# Substitutions in a nanobody against a mycobacterial F420-dependent oxidoreductase

The starting design is a 118-residue nanobody (VHH) modelled against an NADP oxidoreductase coenzyme F420-dependent family protein from Mycobacteriaceae. All structures and binding outcomes here are computed, not measured.

Target sequence: MLFSVYWPRLPAVLSATGPIAGKIVIDTMNPLRVDEHFQHSHDLEFMARSSTTEKLQRELPDARVVKAFSTMPSQLLDIRLWHDTPTPPPVFLAGDDTAAKAVVATLARDAGFTALDTGHAAAARSIEQLGVLTHQVGKHNFGGEYQNLAPAILRAGPAVAIGAK

Starting design: QVQLQESGGGLVQAGGSLRLSCAASAAIPGINAVGWYRQAPGKERAAAAAASSFGSTAAADSVKGRFTISRDNAKNTVYLQMNSLKPEDTAVYYCAAAEGNSSSIKYWGQGTQVTVSS

In silico complex, binder last:
């Protein structure tokens, strides 16, 4: 069962990993609520205590749930759009199944993105807060536009020696 | 891109029930927020029901208590259970979805006809 799968290549990737027990389910969701006017917003009360990843894993106990592809909209999941960007946004991963995260990391790299593991399923709470932050940045800096924003992690050069360069 | 397919429409007697389904293709991001919209003959398309991730739902006053939206995350499918149908519910019903980090509807299905006869 493929839930929230981004890529048509997932069946081929599952075959390449052999007879791994359970289905890998990629959680791309953000925890939204809807009001009486059909307006959607982040469910901050839920986010304080849980994540869509943790809830999905509880609902699908036999699945291998991995948070991924949730911090940028699908139209930005084309690495060619980022060719002039010094640090393209990564794909952040969270989940309790290390092998499943490795499979999903391979999917992200095949699409041209870096993949950053954030830990167990509970780390998905932090990933989902990046959605809130991105929305706030759009609101206060770009006139409410956030659909072309994605968060990234900047890493200083690992060998930037003081005095050497 | 998200591809949505509705099913379950048809002809039904007043007072009857139908269950509409909306499935997202495997080539799309997860459905974070889903809505059912309907367009009756000569009318504008209007929201009937919506659901967000795992908990929150809304329904238009005209269908409240009769229509229930639900999700089956194992099947990547969203349902609209329509009970106590009235001739006024006759419309083309569209599934619509918002993608991962967006609260705006981005994707629409092709629509399925529901016809309620008296």
């Amino acid at each position: 069962m493929l839930f929230s799968v981004y890529w048509p290549r997932l069946p081929a990737v599952l075959s390449a990993t052999g007879p791994i027990a359970g289905k890998i389910v990629i959680d791309t969701m953000n925890p939204l609520r809807v009001d009486e006017h059909f307006q959607h917003s982040h469910d901050l009360e839920f986010m304080a205590r849980s994540s869509t990843t943790e809830k999905l894993q509880r609902e699908l106990p036999d699945a291998r749930v991995v948070k991924a592809f949730s911090t940028m909209p699908s139209q930005l999941l084309d690495i060619r759009l980022w060719h002039d960007t010094p640090t393209p946004p990564p794909v952040f991963l969270a989940g309790d199944d290390t092998a499943a995260k490795a499979v999903v990391a391979t999917l992200a790299r095949d699409a041209g993105f870096t993949a950053l593991d954030t830990g167990h399923a509970a780390a998905a709470r932090s990933i989902e807060q990046l959605g809130v932050l991105t929305h706030q940045v759009g609101k206060h800096n770009f006139g409410g536009e956030y659909q072309n924003l994605a968060p990234a992690i900047l890493r200083a050069g690992p060998a930037v020696a003081i005095g050497a360069k | 891109q998200v591809q949505l397919q509705e099913s379950g429409g048809g002809l039904v007697q007043a007072g009857g029930s139908l269950r509409l389904s909306c499935a997202a293709s495997a080539a799309i991001p997860g459905i974070n927020a889903v809505g059912w919209y309907r367009q009756a003959p000569g009318k504008e398309r209007a929201a009937a029901a919506a659901a967000s991730s795992f908990g929150s739902t809304a329904a238009a006053d005209s269908v409240k208590g009769r229509f229930t939206i639900s999700r089956d995350n194992a099947k990547n499918t969203v349902y609209l259970q329509m009970n106590s149908l009235k001739p006024e519910d006759t419309a083309v019903y569209y599934c619509a979805a918002a993608e991962g980090n967006s609260s705006s509807i981005k994707y629409w299905g092709q629509g399925t006809q529901v016809t309620v006869s008296s």

Numbering is sequential along each chain, with no antibody scheme applied. The binder sits mainly along target residues M29 to H40. In CDR2, S52, S53 and S56 hydrogen-bond to the target backbone, while F54 leans on the helix carrying target T52, K55, L56 and E59. Binder A47, A50 and A58 gather around target F38, and P29 in CDR1 and E99 in CDR3 reach target S74.

Each mutant is made from and compared with the best design so far, called the parent.

## I28→N, S102→E, S103→Y

This mutant is predicted to bind on par with the parent. In CDR3, Y103 replaces an unengaged serine, lies against target L32, H40, S41, H42, H135 and Y146, and hydrogen-bonds to H42. Binder E102 meets target P73, while N28 in CDR1 finds no lasting partner. The binder shifts and its P29 leaves target S74. The added contacts bring no net benefit, and the starting design remains the parent.

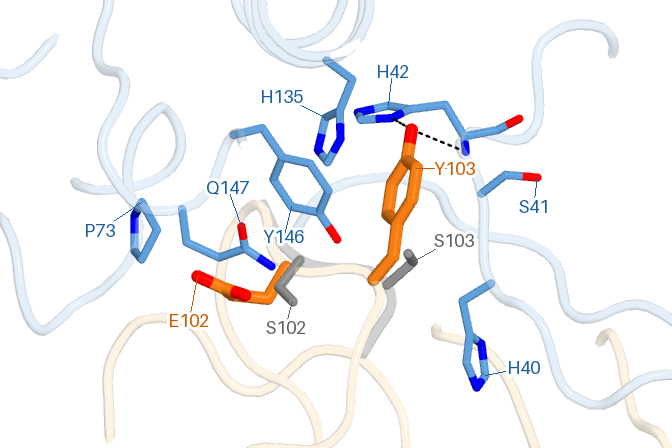
S103→Y and S102→E, with old side chains in gray, new ones in orange, and target residues including H40, H42, P73 and Y146 in blue. Each close-up shows one of several predicted models, with close polar atoms joined by dashes; the text follows the consensus of the predictions, so the two can differ.

## G30→R, A33→I, S53→Y

Predicted target engagement improves. In CDR2, Y53 trades the serine's backbone hydrogen bonds for packing against target M29 and K55 and a hydrogen bond to target E59. In CDR1, I33 keeps target H40 and extends to the hydrophobic target L32, while R30 has no stable contact. Either gain could matter, but the pose also moves and no substitution is isolated. All three carry forward.

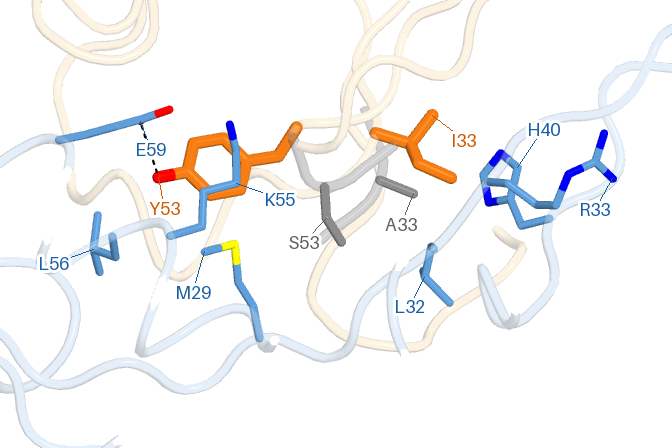
S53→Y and A33→I near target M29, L32, H40, K55 and E59.

## S52→W

S52→W gives a large loss in predicted affinity. The parent's serine in CDR2 hydrogen-bonds to the backbone of target L32, and the mutant cannot be placed reliably on the target. A site so close to the target strand probably has no room for an indole.

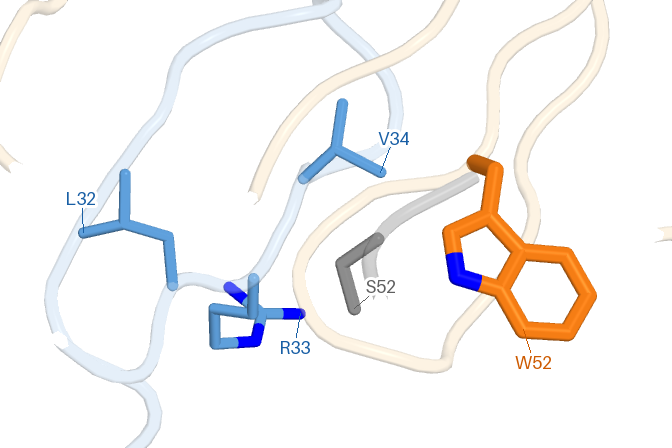
S52→W laid onto the parent's pose, beside target L32, R33 and V34.

## Y53→I

After Y53→I, the binder is expected to hold the target far more loosely than the parent does. No dependable binding mode emerges. A short, branched isoleucine presumably cannot reproduce the ring's packing against target M29 and K55, and it has no hydroxyl for target E59. The tyrosine stays.

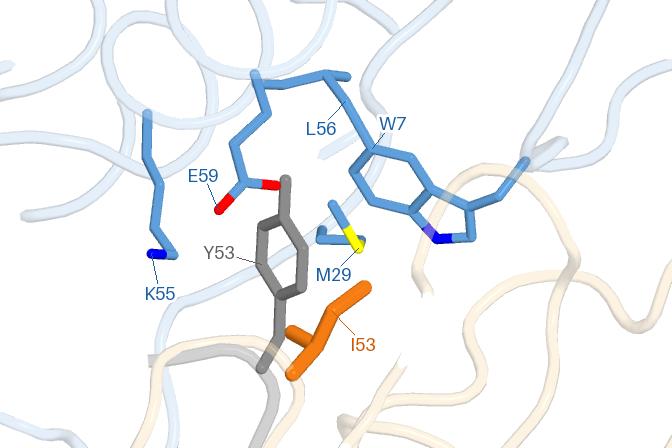
Y53→I with target M29, K55, L56 and E59.

## F54→Y, T57→V, N101→W, S102→F

This mutant is predicted to bind much more weakly. In CDR2, Y54 gains hydrogen bonds to target D43 and the L32 backbone but gives up target N30, P31 and T52, while V57 only grazes target V34. In CDR3, W101 loses the hydrogen bond to target N30 and spreads over target T71 to P73. Binder F102 moves its backbone hydrogen bond from target H40 to Y146. The added bulk may force the accompanying change of pose, though no single substitution can be blamed.

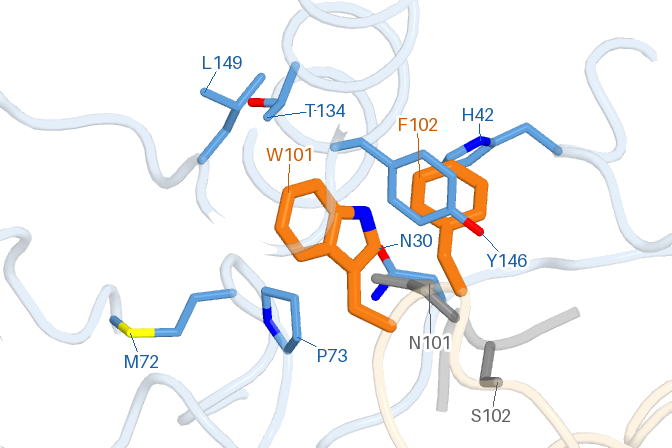
N101→W and S102→F among target N30, M72, P73, T134 and Y146.

## I33→D, S52→F, S102→T

Computed target engagement falls sharply, and the mutant's placement is uncertain. In the parent, I33 covers target L32 and H40, S52 bonds to the target L32 backbone, and the S102 backbone bonds to target H40. A ring at binder position 52 probably crowds the strand as tryptophan seems to, and a charge beside target L32 may add to the cost.

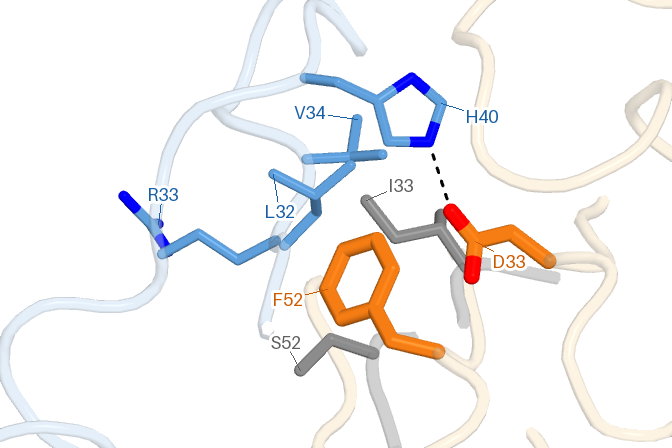
I33→D and S52→F beside target L32, R33, V34 and H40.

## Y53→F, N101→L, S102→D, S103→F

These substitutions bring a loss in predicted affinity. Binder F53 still rests on target M29 and K55 but cannot hydrogen-bond to E59. CDR3 rearranges: L101 leaves target N30 for T71 to P73, D102 meets target Y146, and F103 covers target L32, H40 to H42 and H135. The missing hydroxyl is a plausible cost, although the CDR3 substitutions and the shifted pose confound it. The parent is unchanged.

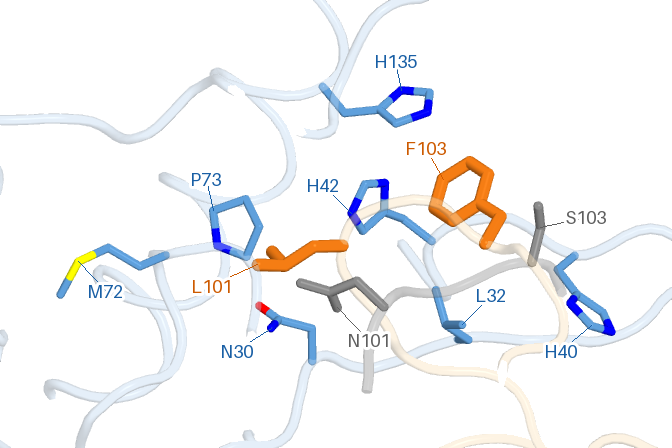
N101→L and S103→F with target N30, L32, H40, H42, P73 and H135.

## F54→L

With F54→L, the binder is predicted to grip the target more tightly than the parent does. This CDR2 leucine keeps target P31, F46 and K55, releases N30, L32 and T52, and adds D43. As the binder resettles, its neighbouring Y53 gains target T52 and a hydrogen bond to the target L56 backbone. The smaller side chain seems to let the tyrosine seat better against the helix. This mutant becomes the parent.

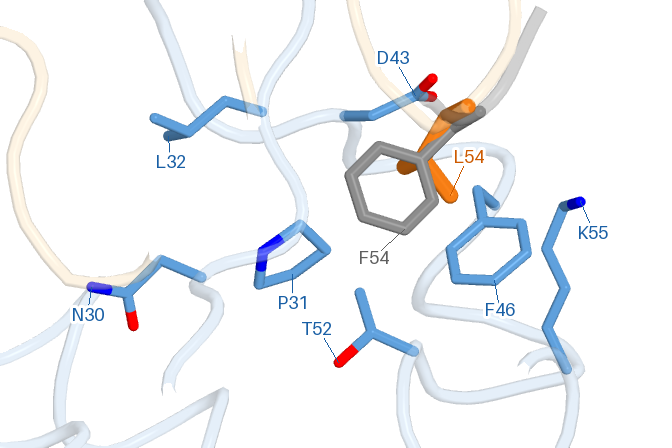
F54→L among target P31, D43, F46, T52 and K55.

## I33→T, Y53→R, G100→R, S103→E

Binding is predicted to be far looser, and no credible complex forms in the model. The mutant removes the Y53 ring from the target helix and makes position 33 more polar beside target L32. It also alters two CDR3 residues whose backbones bond to the target, G100 at target N30 and S103 at target H40. Any of these could contribute.

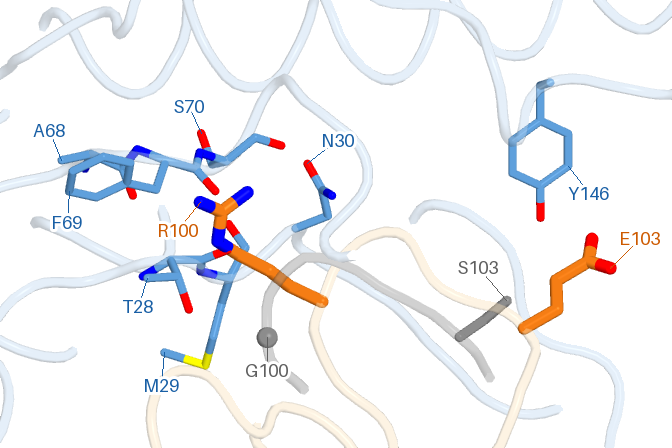
G100→R and S103→E laid onto the parent's pose, near target T28, M29, N30, S70 and Y146.

## I28→L

Modelled target engagement is comparable to the parent's. Neither side chain makes a persistent contact from this CDR1 position. The pose moves and binder R30 slips off target M29 and L56 at no apparent cost. The parent keeps its isoleucine.

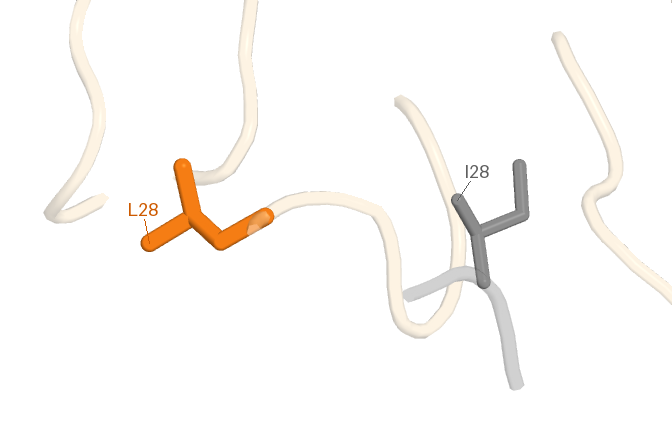
I28→L with the old binder laid onto the new pose and no target residue close enough to draw.

## I28→L, I31→L, A59→F, N101→I

This set yields a gain in predicted affinity. Binder position 101 leaves target T28, S70 and M72, and the isoleucine settles against target L32, S41, H42 and H135, where a leucine and histidine rings offer surfaces suited to a nonpolar side chain. In the shifted pose, the L28 backbone bonds to target S15, P29 meets target T28 and R30 meets target V25. Binder L31 and F59 stay at the fringe.

I101 shows the largest change in contacts, but its contribution is not isolated. All four substitutions carry forward.

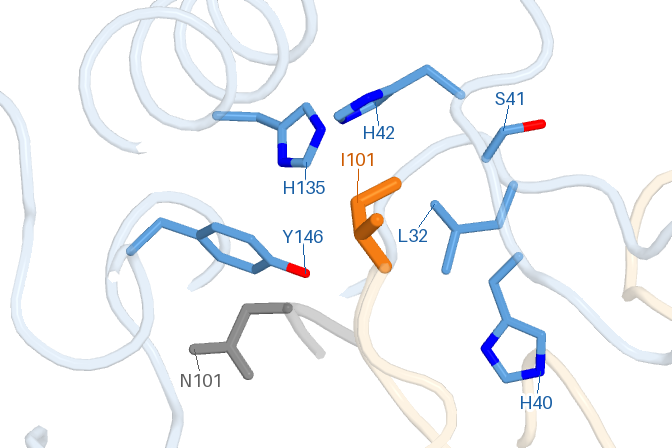
N101→I with the old binder laid onto the new pose, near target L32, S41, H42 and H135.

## L54→W

After L54→W, the computed hold on the target is much looser. The leucine fits between target P31, D43, F46 and K55, whereas the tryptophan mutant has no trustworthy placement. The site is probably too tight for so large a ring.

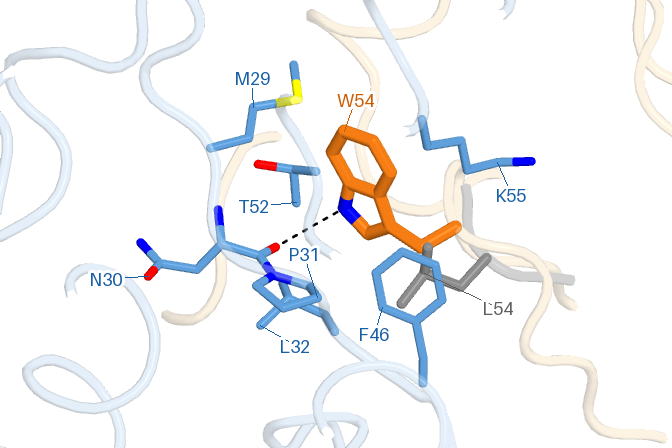
L54→W among target P31, L32, F46, T52 and K55.

## L54→F

This reversion is predicted to bind far more weakly than the parent. Phenylalanine regains target N30, L32 and T52 and loses D43. The binder shifts, and CDR1 gives up its packing between P29 and target T28, R30 and target V25, and N32 and target M29, though it picks up other contacts. The ring touches more of the target locally yet appears to displace the rest of the interface. L54 stays.

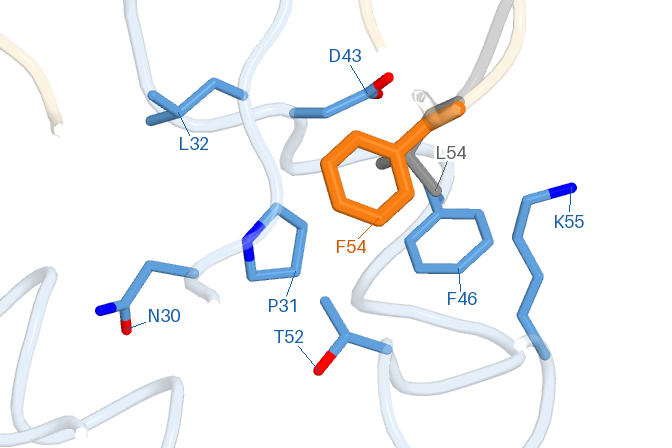
L54→F with target N30, P31, L32, D43, F46 and K55.

## L28→I, Y53→S, A58→S

Predicted engagement is reduced. Binder S53 keeps target M29 and bonds to the target N30 backbone, but loses all of the tyrosine's contacts with the helix, and L54 also leaves target K55. I28 lacks the backbone bond to target S15, while S58 in CDR2 adds a bond to the target D35 backbone. Weaker contact with the helix is the likeliest cause, though the three substitutions are not separated.

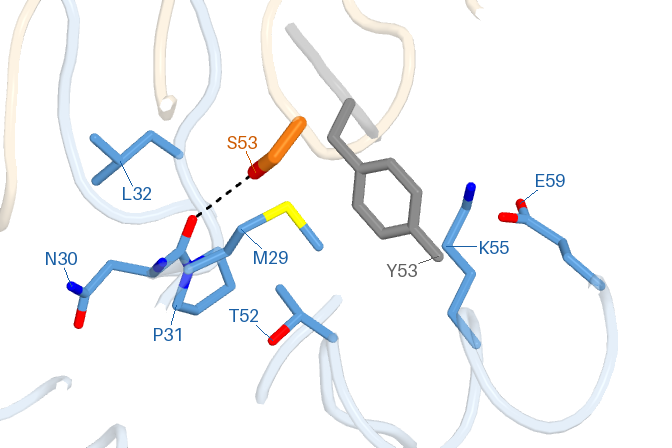
Y53→S near target M29, N30, T52, K55 and E59.

## R30→F, S52→A, Y53→Q, A98→Y

The result is a predicted affinity loss. Binder A52 touches target R33 but cannot make the serine's hydrogen bond, and Q53 only brushes target M29 and K55. Framework N73 also loses its bond to target E59. New packing from F30 on target L14 and from Y98 in CDR3 on target H40 apparently does not compensate. The parent stands.

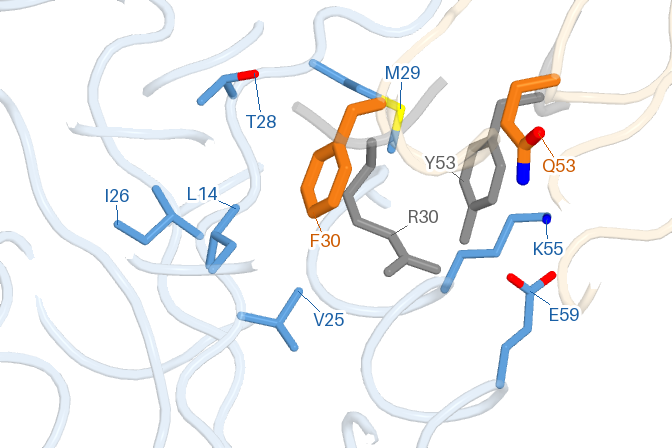
R30→F and Y53→Q with target L14, V25, M29, K55 and E59.

## S56→W

After S56→W, the binder is expected to hold on about as tightly as the parent. This CDR2 position keeps target R33 and exchanges a hydrogen bond to the target V34 backbone for packing and a hydrogen bond at target D43. There seems to be room for an indole here, but the trade is roughly even and S56 is retained.

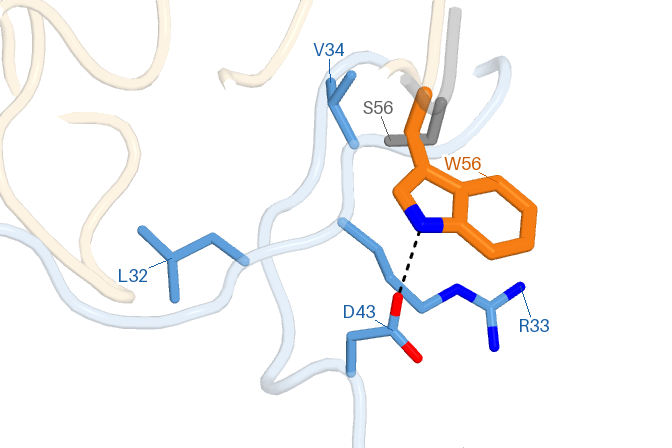
S56→W beside target L32, R33, V34 and D43.

## The final design

The best design carries I28→L, G30→R, I31→L, A33→I, S53→Y, F54→L, A59→F and N101→I. It is predicted to bind far better than the starting design, and its interface is modelled with confidence.

Final sequence: QVQLQESGGGLVQAGGSLRLSCAASAALPRLNIVGWYRQAPGKERAAAAAASYLGSTAFADSVKGRFTISRDNAKNTVYLQMNSLKPEDTAVYYCAAAEGISSSIKYWGQGTQVTVSS

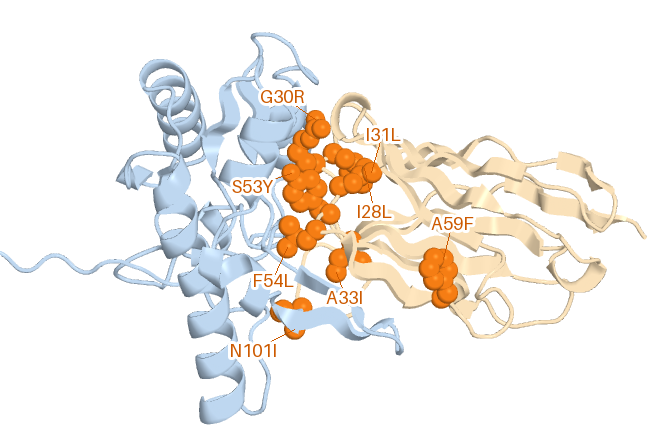
The whole final complex, with the target in pale blue, the binder in pale orange and side chains that differ from the start as orange spheres.

## What this target wants from a binder

The predictions speak most clearly about three adjacent CDR2 positions, each tested by single substitutions. They favor a small hydrogen-bonding serine at 52 against the target L32 backbone. At 53 they favor tyrosine, with its ring along target M29 and the helix and its hydroxyl available to target E59. At 54 they favor leucine over an aromatic ring, between target P31, D43, F46 and K55.

With less certainty, because the evidence comes from combined substitutions, they favor isoleucine at binder 33 against target L32 and H40, and at binder 101 against target L32, H42 and H135. Binder A47, A50 and A58 flank target F38 in both the starting and final designs, and the final CDR3 backbone hydrogen-bonds to target H40.

The predictions argue against bulky rings at binder 52 or 54 and against replacing Y53. Polar residues at 33 appear only in much weaker mutants, always alongside other substitutions. Tryptophan at 56 and a swap between isoleucine and leucine at 28 are tolerated without clear gain. Extra contacts from a large side chain are not enough here, and the predictions favor side chains that fit their site while leaving the neighbouring loops seated.